# An antibody Fv against a bacterial ubiquitin-like domain

The surface this binder covers combines exposed strands, a neighbouring helix and the loop that follows it. It belongs to a bacterial ubiquitin-like domain-containing protein.

Target: MGKVRVTIMDTTGSKSQEASLPDDAPVRRIVAKLVQMMSLPTTGPDGQPMSYKFHHKASGTQLTDEQTLADANVQDGDVLRLQPEITAGRAIG

Starting binder: VH: QVQLVQSGAEVKKPGASVKVSCKASGYTFTNDLMNWVRQAPRQGLEWMGMINPSSGVTRYAQKFKDRVTMTRDTSTSTVYMELSSLRSEDTAVYYCARSALDIELPAMEYWGQGTLVTVSS VL: DIVMTQTPLSLSVTPGQPASISCRSSESLVEDSGYTLLYWYLHKPGQPPQLLIYLVSNRFSGVPDRFSGSGSGTDFTLKISRVEAEDVGVYYCMQNLQDPYTFGGGTKVEIK

In silico complex, binder last:
Amino acid sequence: MGKVRVTIMDTTGSKSQEASLPDDAPVRRIVAKLVQMMSLPTTGPDGQPMSYKFHHKASGTQLTDEQTLADANVQDGDVLRLQPEITAGRAIG
Amino acid sequence: QVQLVQSGAEVKKPGASVKVSCKASGYTFTNDLMNWVRQAPRQGLEWMGMINPSSGVTRYAQKFKDRVTMTRDTSTSTVYMELSSLRSEDTAVYYCARSALDIELPAMEYWGQGTLVTVSS
Amino acid sequence: DIVMTQTPLSLSVTPGQPASISCRSSESLVEDSGYTLLYWYLHKPGQPPQLLIYLVSNRFSGVPDRFSGSGSGTDFTLKISRVEAEDVGVYYCMQNLQDPYTFGGGTKVEIK
Repeated sequence: MGKVRVTIMDTTGSKSQEASLPDDAPVRRIVAKLVQMMSLPTTGPDGQPMSYKFHHKASGTQLTDEQTLADANVQDGDVLRLQPEITAGRAIG
Repeated sequence: QVQLVQSGAEVKKPGASVKVSCKASGYTFTNDLMNWVRQAPRQGLEWMGMINPSSGVTRYAQKFKDRVTMTRDTSTSTVYMELSSLRSEDTAVYYCARSALDIELPAMEYWGQGTLVTVSS
Repeated sequence: DIVMTQTPLSLSVTPGQPASISCRSSESLVEDSGYTLLYWYLHKPGQPPQLLIYLVSNRFSGVPDRFSGSGSGTDFTLKISRVEAEDVGVYYCMQNLQDPYTFGGGTKVEIK
């Protein structure tokens, strides 16, 4: 099976949305697409660039941009929280 | 089965507003995204914008930004599109269209039946 | 805005014969992750539009295999290997790489 169904949770933990995600794509691709589809902000209050990371609730870890959901052992029904980071692109980009 | 049922046809005068509803069933309303697309007579399809029913956040095509408002009522699983300051060129069939939150199928896969809005003086 | 140009504007096709519809975008539809965000819709008379093809070449659920999509970058083609009476309608390409999402002008397919 090439997909996993997860709950995407916002930074506050108060809103959630189910998503169907590929288990073999890099996390950076999945996050970028979700940000677009969910209309999430890409700049902070001061106009600084902002990106998002996945926090995997079951494992308590933040996923890296290059791992896949399969690498992280993300399973159906798991919760992934989208957590904003400011200036993340400076070192990588 | 996924079903999107829209409100009935409307006739309006220039300068008025119209509010079209789209009631969703057959899926969890707040899991998916809702688009609005219109088609004027003898014209193609034109995307107007979208709403995330979970958060209420909207994105509007720049052409409509100053005249369109999209809202939702999660208790009735209904999305609304209101277009103000109507002109004759706003005569069109207006569709709601659902997008699943699925990054491998980021398309508008299920559509409502359409609502004809006629603007005439 | 990304402009989507379809040709031809209309086709009159003998039943059982192939049809081919071209769509050209004003900009590349390839997103940073490598996906090409090109879709085909069919608008049959008296019905809402329906999704046929997503991401250039993938048939949506329930779409017959006589429909196929191809292309890359800015040039795309929808083919119907054998046109049937139920295929009558207006075909649209669409992109959702950037806002606003835009459709081609449509290609009307009818049976002669």

All structures and binding outcomes here are computed rather than measured. H: and L: mark the binder's heavy and light chains, and unprefixed residues are the target's. Numbering is sequential along each chain. Each design is built from and compared with the best so far, called the reference.

## The rim of the site

Would arginine in place of H:Asn31 tighten or loosen the grip on the target?

Result: Loosen it greatly, by prediction. In CDR-H1, the asparagine rests against Glu18 and hydrogen-bonds to its backbone. With arginine, no reliable complex emerges, perhaps because such a long side chain cannot sit as close to the strand.

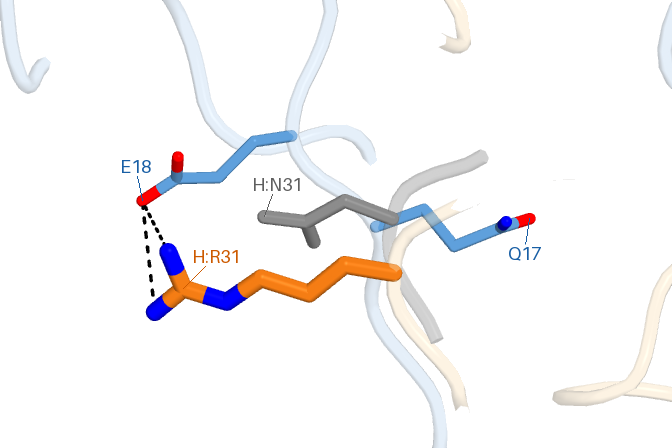
Arginine (orange) replaces H:Asn31 (gray), with target residues Gln17 and Glu18 in blue. These views use one predicted model apiece and draw its polar contacts as dashes; the text counts only contacts that most of the models share.

Is lysine in place of H:Arg59 predicted to strengthen or weaken binding?

Result: Neither; predicted binding stays about the same. Lysine keeps this CDR-H2 position's hydrogen bond to the Gln36 backbone but gives up its contacts with Ser39, which therefore seem dispensable. The reference keeps arginine.

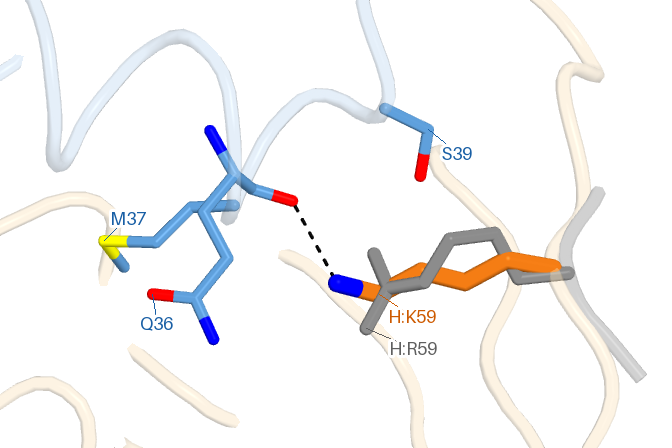
Lysine replaces H:Arg59, shown with Gln36, Met37 and Ser39.

Does lysine in place of H:Glu104 make this a weaker binder?

Result: Yes, it is predicted to be far weaker. This CDR-H3 glutamate lies against Lys3 and Pro22, close to the similarly charged Asp24. Reversing its charge leaves the binder without a dependable placement. Repulsion from Lys3 may outweigh any attraction to Asp24.

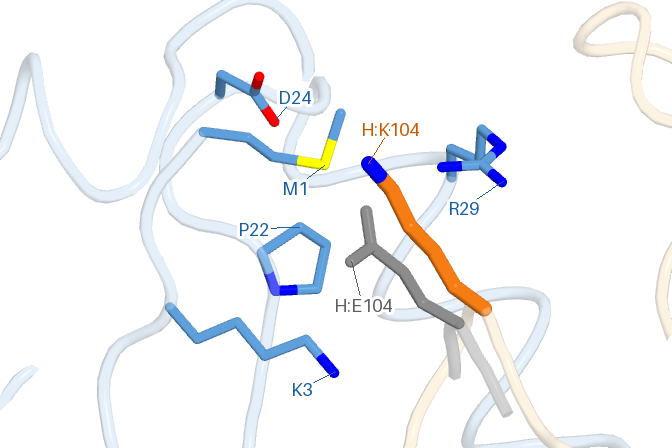
Lysine replaces H:Glu104, shown with Lys3, Pro22 and Asp24.

Does isoleucine in place of H:Asn52 make a better binder?

Result: No, a much worse one in the prediction. The asparagine hydrogen-bonds to Gln17, which isoleucine's side chain cannot do, and the binding mode becomes uncertain. A compact polar group probably suits this spot.

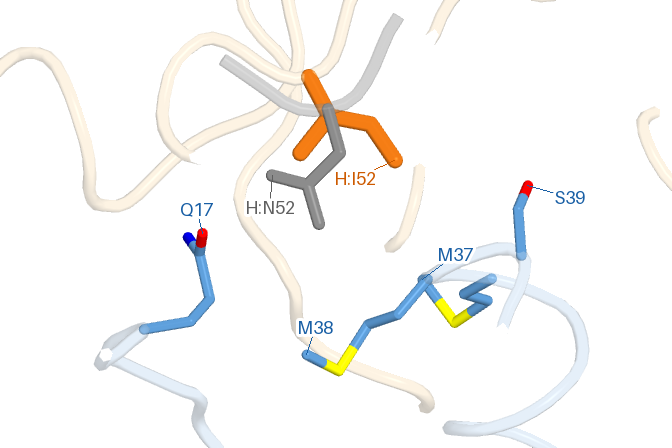
Isoleucine replaces H:Asn52, shown with Gln17, Met37, Met38 and Ser39.

Would aspartate in place of L:Ser33 tighten or loosen the grip?

Result: Neither, going by the prediction. Both side chains touch Arg29 from CDR-L1, and aspartate adds a salt bridge, while H:Pro106 loses contact with Met37. A charge pair exposed to water may be worth little. The reference is unchanged.

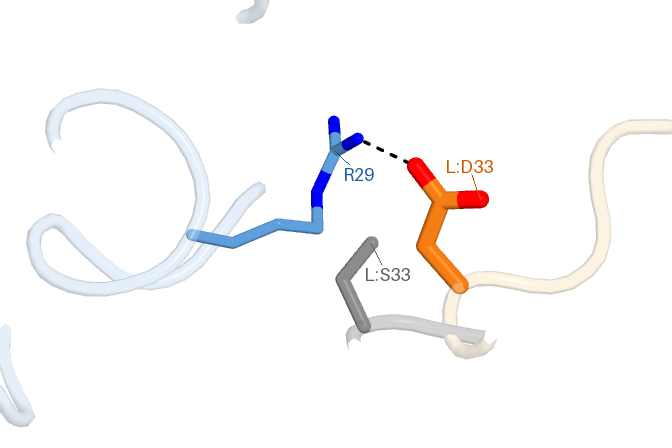
Aspartate replaces L:Ser33, shown with Arg29.

## Around Gln17 and Met38

Are asparagine in place of H:Val57, isoleucine in place of H:Leu101 and leucine in place of L:Ser33 together predicted to strengthen or weaken binding?

Result: Predicted to strengthen it, and this design becomes the reference. H:Asn57 hydrogen-bonds to the backbone of Ser39, a residue that valine only leaned against. In CDR-H3, H:Ile101 keeps leucine's contacts with Gln17, Ala19 and Met38 and its backbone bond to Ser20, but lets go of Leu34 and Met37. L:Leu33 touches Arg29, as serine did.

Elsewhere, H:Asn52 and H:Arg59 gain hydrogen bonds to the Met38 and Met37 backbones respectively, and the L:Asp32 backbone gains one to Arg29. Bonds from H:Asn31 to Gln17 and H:Ser54 to Ser16 disappear, as does H:Ile103's contact with Leu34. A closer fit at the helix end may explain the gain, but no single replacement can be credited.

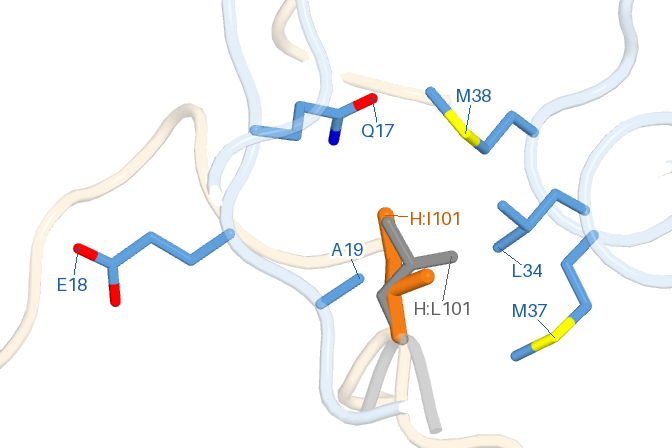
Isoleucine replaces H:Leu101, shown with Gln17, Ala19, Leu34, Met37 and Met38.

Does threonine in place of H:Asn31 make this a weaker binder?

Result: Yes, weaker as modelled. Threonine still touches Glu18 but misses the hydrogen bond to its backbone, and H:Arg59 loses its bond to Met37. Asparagine's amide seems to have the reach this strand requires.

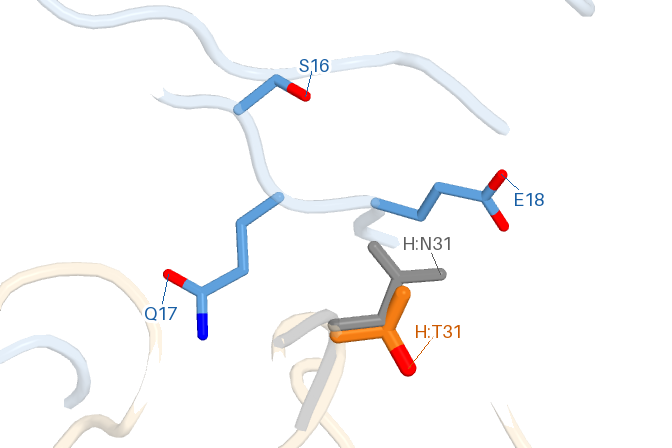
Threonine replaces H:Asn31, shown with Ser16, Gln17 and Glu18.

Does threonine in place of H:Ile101 make a better binder?

Result: No, predicted binding is far worse. Threonine retains the Ala19 and Ser20 contacts and hydrogen-bonds to Gln17, but no longer reaches Met38. H:Thr30 also loses its backbone bond to Gln17. A polar contact apparently cannot substitute for hydrophobic bulk between strand and helix.

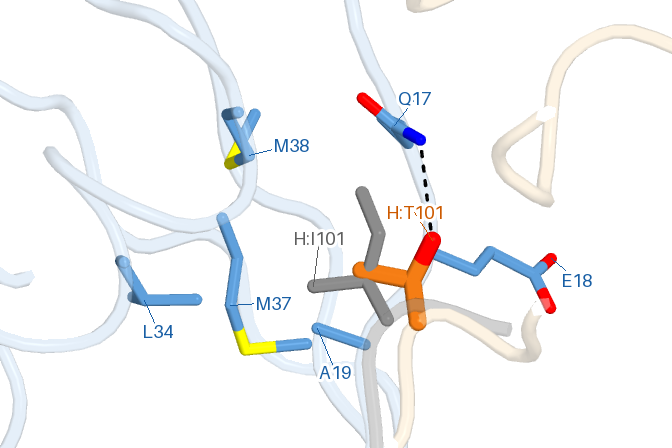
Threonine replaces H:Ile101, shown with Gln17, Ala19 and Met38.

Would glutamine in place of H:Asn52 tighten or loosen the grip?

Result: The computed grip loosens sharply. Glutamine still bonds to Gln17, but presses against Met38 instead of bonding to its backbone. H:Ser54 and H:Asn57 pick up hydrogen bonds to Gln17 and Met38 respectively, while H:Asn31 loses its bond to Glu18. Taken with isoleucine, this suggests that the position depends on asparagine's shape as well as its polarity.

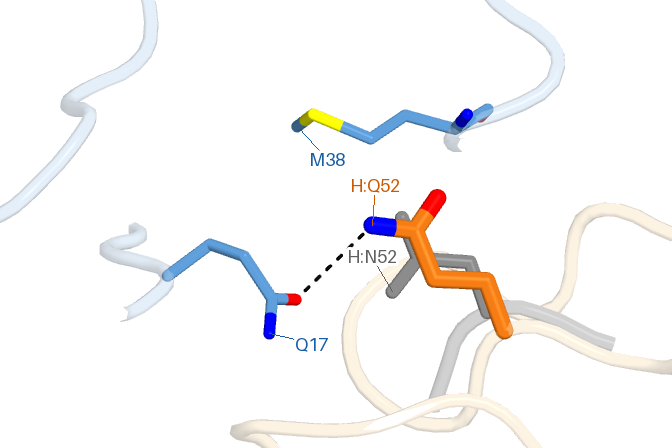
Glutamine replaces H:Asn52, shown with Gln17 and Met38.

Is tryptophan in place of H:Ser54 predicted to strengthen or weaken binding?

Result: Predicted to weaken it. Serine touches Gln17 alone, whereas tryptophan also spreads over Asp10, Lys15, Ser16 and Met38. H:Asn31 regains its backbone bond to Gln17, and H:Arg59 loses its bond to Met37. Covering mostly polar residues with a large ring may cost more in displaced water than it returns.

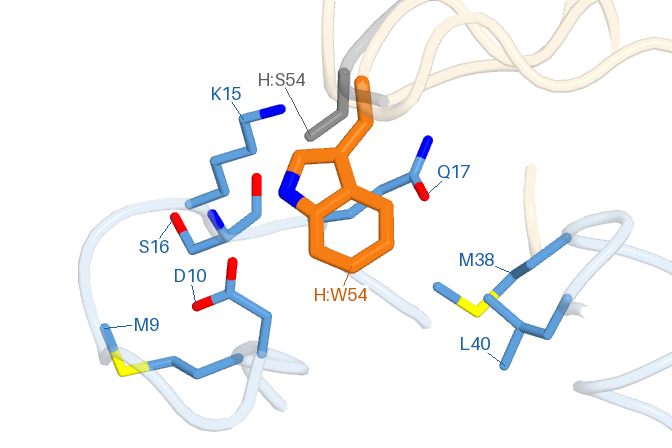
Tryptophan replaces H:Ser54, shown with Asp10, Lys15, Ser16, Gln17 and Met38.

Does tyrosine in place of H:Asp32 make this a weaker binder?

Result: No, it is predicted to be stronger, and tyrosine joins the reference. Either side chain only grazes Gln17 from CDR-H1, and H:Arg59's bond to Met37 is lost, so the contacts do not explain the gain. That bond's loss is also unlikely to explain the earlier setbacks by itself.

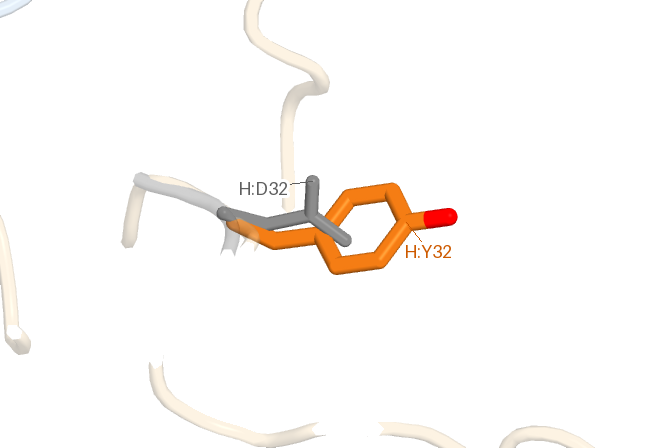
Tyrosine replaces H:Asp32, with no target residue near enough to draw.

## Along the helix

Do tyrosine in place of H:Leu33, threonine in place of H:Ile103 and valine in place of L:Leu97 make a better binder?

Result: No, a far worse one is predicted. In the reference, H:Ile103 nestles among Leu21, Pro22, Ile30 and Lys33 and pairs its backbone with Ser20. H:Leu33 merely brushes Met37, as L:Leu97 does Gln36. The new design has no trustworthy bound structure, and the replacements' effects cannot be separated here.

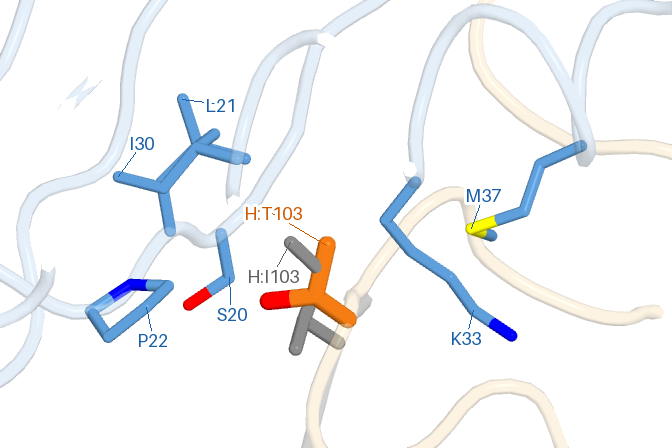
Threonine replaces H:Ile103, shown with Ser20, Leu21, Pro22, Ile30 and Lys33.

Would tyrosine in place of H:Leu33, on its own, tighten or loosen the grip?

Result: Loosen it severely, as computed. Although leucine hardly meets Met37, tyrosine leaves the binder's placement unresolved, possibly because its ring lacks room. This replacement alone could account for the preceding result, so the effects of its two companions remain unknown.

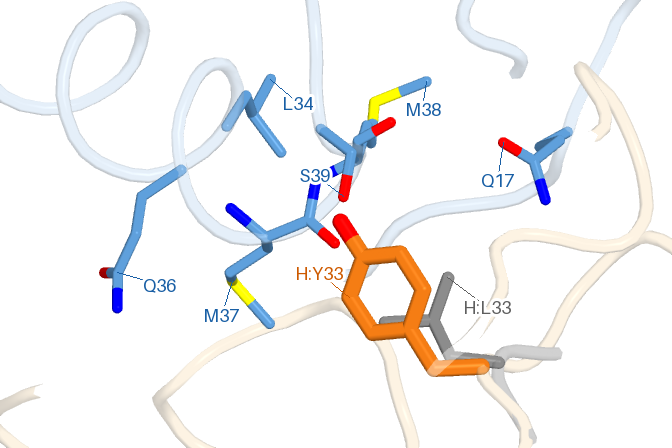
Tyrosine replaces H:Leu33, overlaid on the reference's pose with Gln17, Met37 and Met38.

Is glycine in place of H:Ala100 predicted to strengthen or weaken binding?

Result: Predicted to weaken it greatly. Alanine makes only glancing contact with Met37, yet no convincing complex forms with glycine. Direct contacts offer little explanation; added flexibility may unsettle CDR-H3.

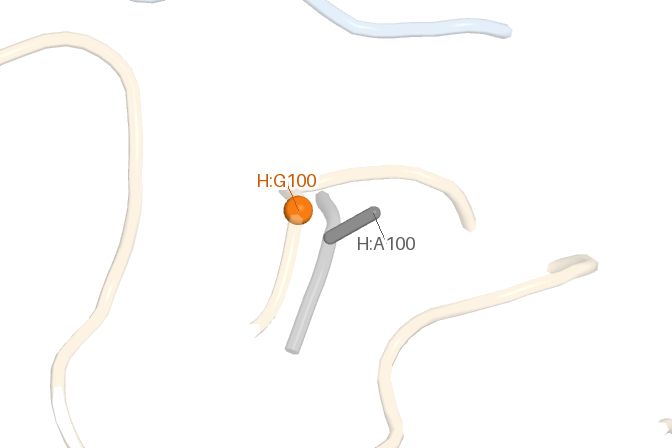
Glycine replaces H:Ala100, with no target residue near enough to draw.

## Around Lys33 and Lys3

Does aspartate in place of L:Glu31 make this a weaker binder?

Result: No, a stronger one by prediction, and it becomes the reference. Glutamate forms a salt bridge with Lys33 in the starting design but scarcely touches it by this stage. Aspartate restores the bridge, and L:Leu33 now also rests against Lys33. The shorter side chain may position its charge better.

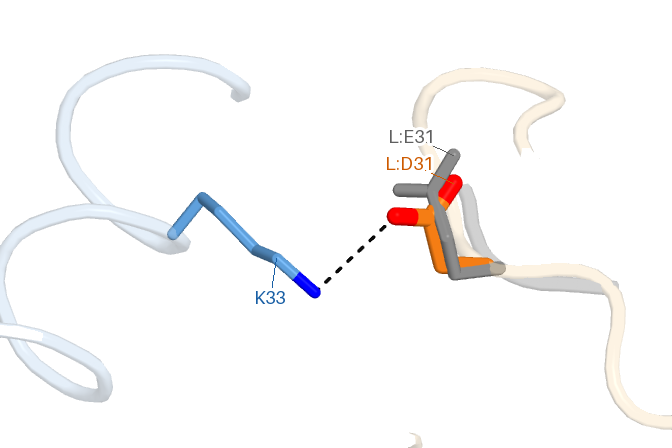
Aspartate replaces L:Glu31, shown with Lys33.

Do tyrosine in place of H:Asp102, arginine in place of H:Glu104 and serine in place of L:Leu33 make a better binder?

Result: No, the expected binding is much worse. In the reference, H:Asp102 forms a salt bridge with Lys3 and touches Ser20, H:Glu104 skims Met1, Lys3 and Pro22, and L:Leu33 lies against Arg29 and Lys33. The new design cannot be placed reliably. Losing negative charge near Lys3 is a plausible cause, consistent with lysine at H:104, but none of these replacements is isolated.

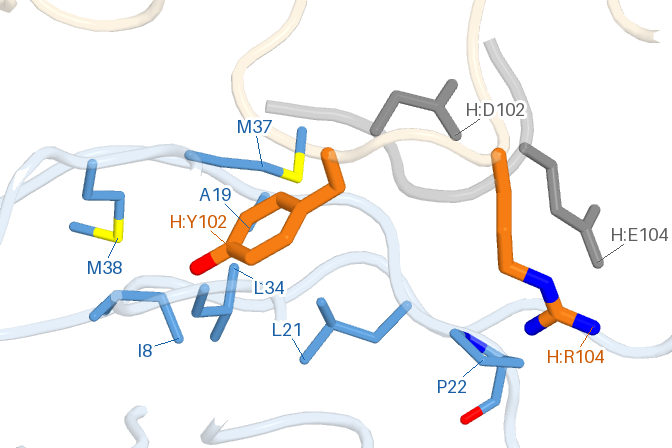
Tyrosine and arginine replace H:Asp102 and H:Glu104, overlaid on the reference's pose with Ala19, Leu21, Pro22 and Met37.

## The whole interface

The best design carries H:Tyr32, H:Asn57, H:Ile101, L:Asp31 and L:Leu33. It is predicted to bind far better than the start, through a confidently modelled interface.

Best design: VH: QVQLVQSGAEVKKPGASVKVSCKASGYTFTNYLMNWVRQAPRQGLEWMGMINPSSGNTRYAQKFKDRVTMTRDTSTSTVYMELSSLRSEDTAVYYCARSAIDIELPAMEYWGQGTLVTVSS VL: DIVMTQTPLSLSVTPGQPASISCRSSESLVDDLGYTLLYWYLHKPGQPPQLLIYLVSNRFSGVPDRFSGSGSGTDFTLKISRVEAEDVGVYYCMQNLQDPYTFGGGTKVEIK

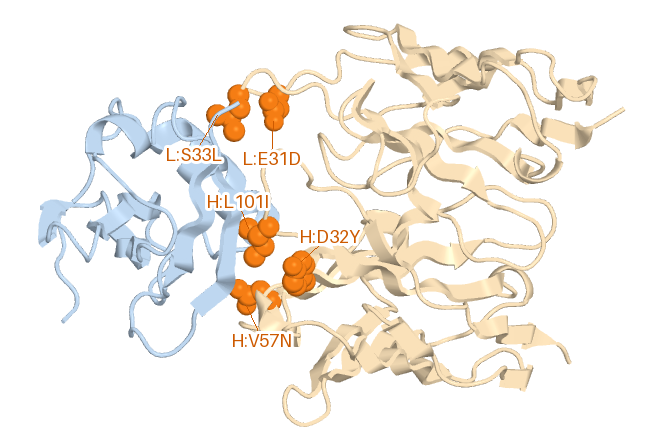
The whole complex shows the target in pale blue, the binder in pale orange and side chains that differ from the start as orange spheres.

The predictions favor a hydrophobic centre, with H:Ile101 and H:Ile103 lying between strand and helix and pairing their backbones with Ser20. Around it, they favor asparagine at H:31 and H:52 to reach the target's backbone, aspartate at L:31 opposite Lys33, and acidic residues near Lys3. Tyrosine is preferred to aspartate at H:32 for unclear reasons, while H:59 accepts arginine or lysine. H:Asn57, L:Leu33 and the choice of isoleucine over leucine at H:101 are supported only as a set.

They disfavor large aromatic rings at H:33 and H:54, glycine at H:100, a small polar residue at H:101 and positive charge at H:104. At H:31 and H:52, even modest departures from asparagine are predicted to cost binding.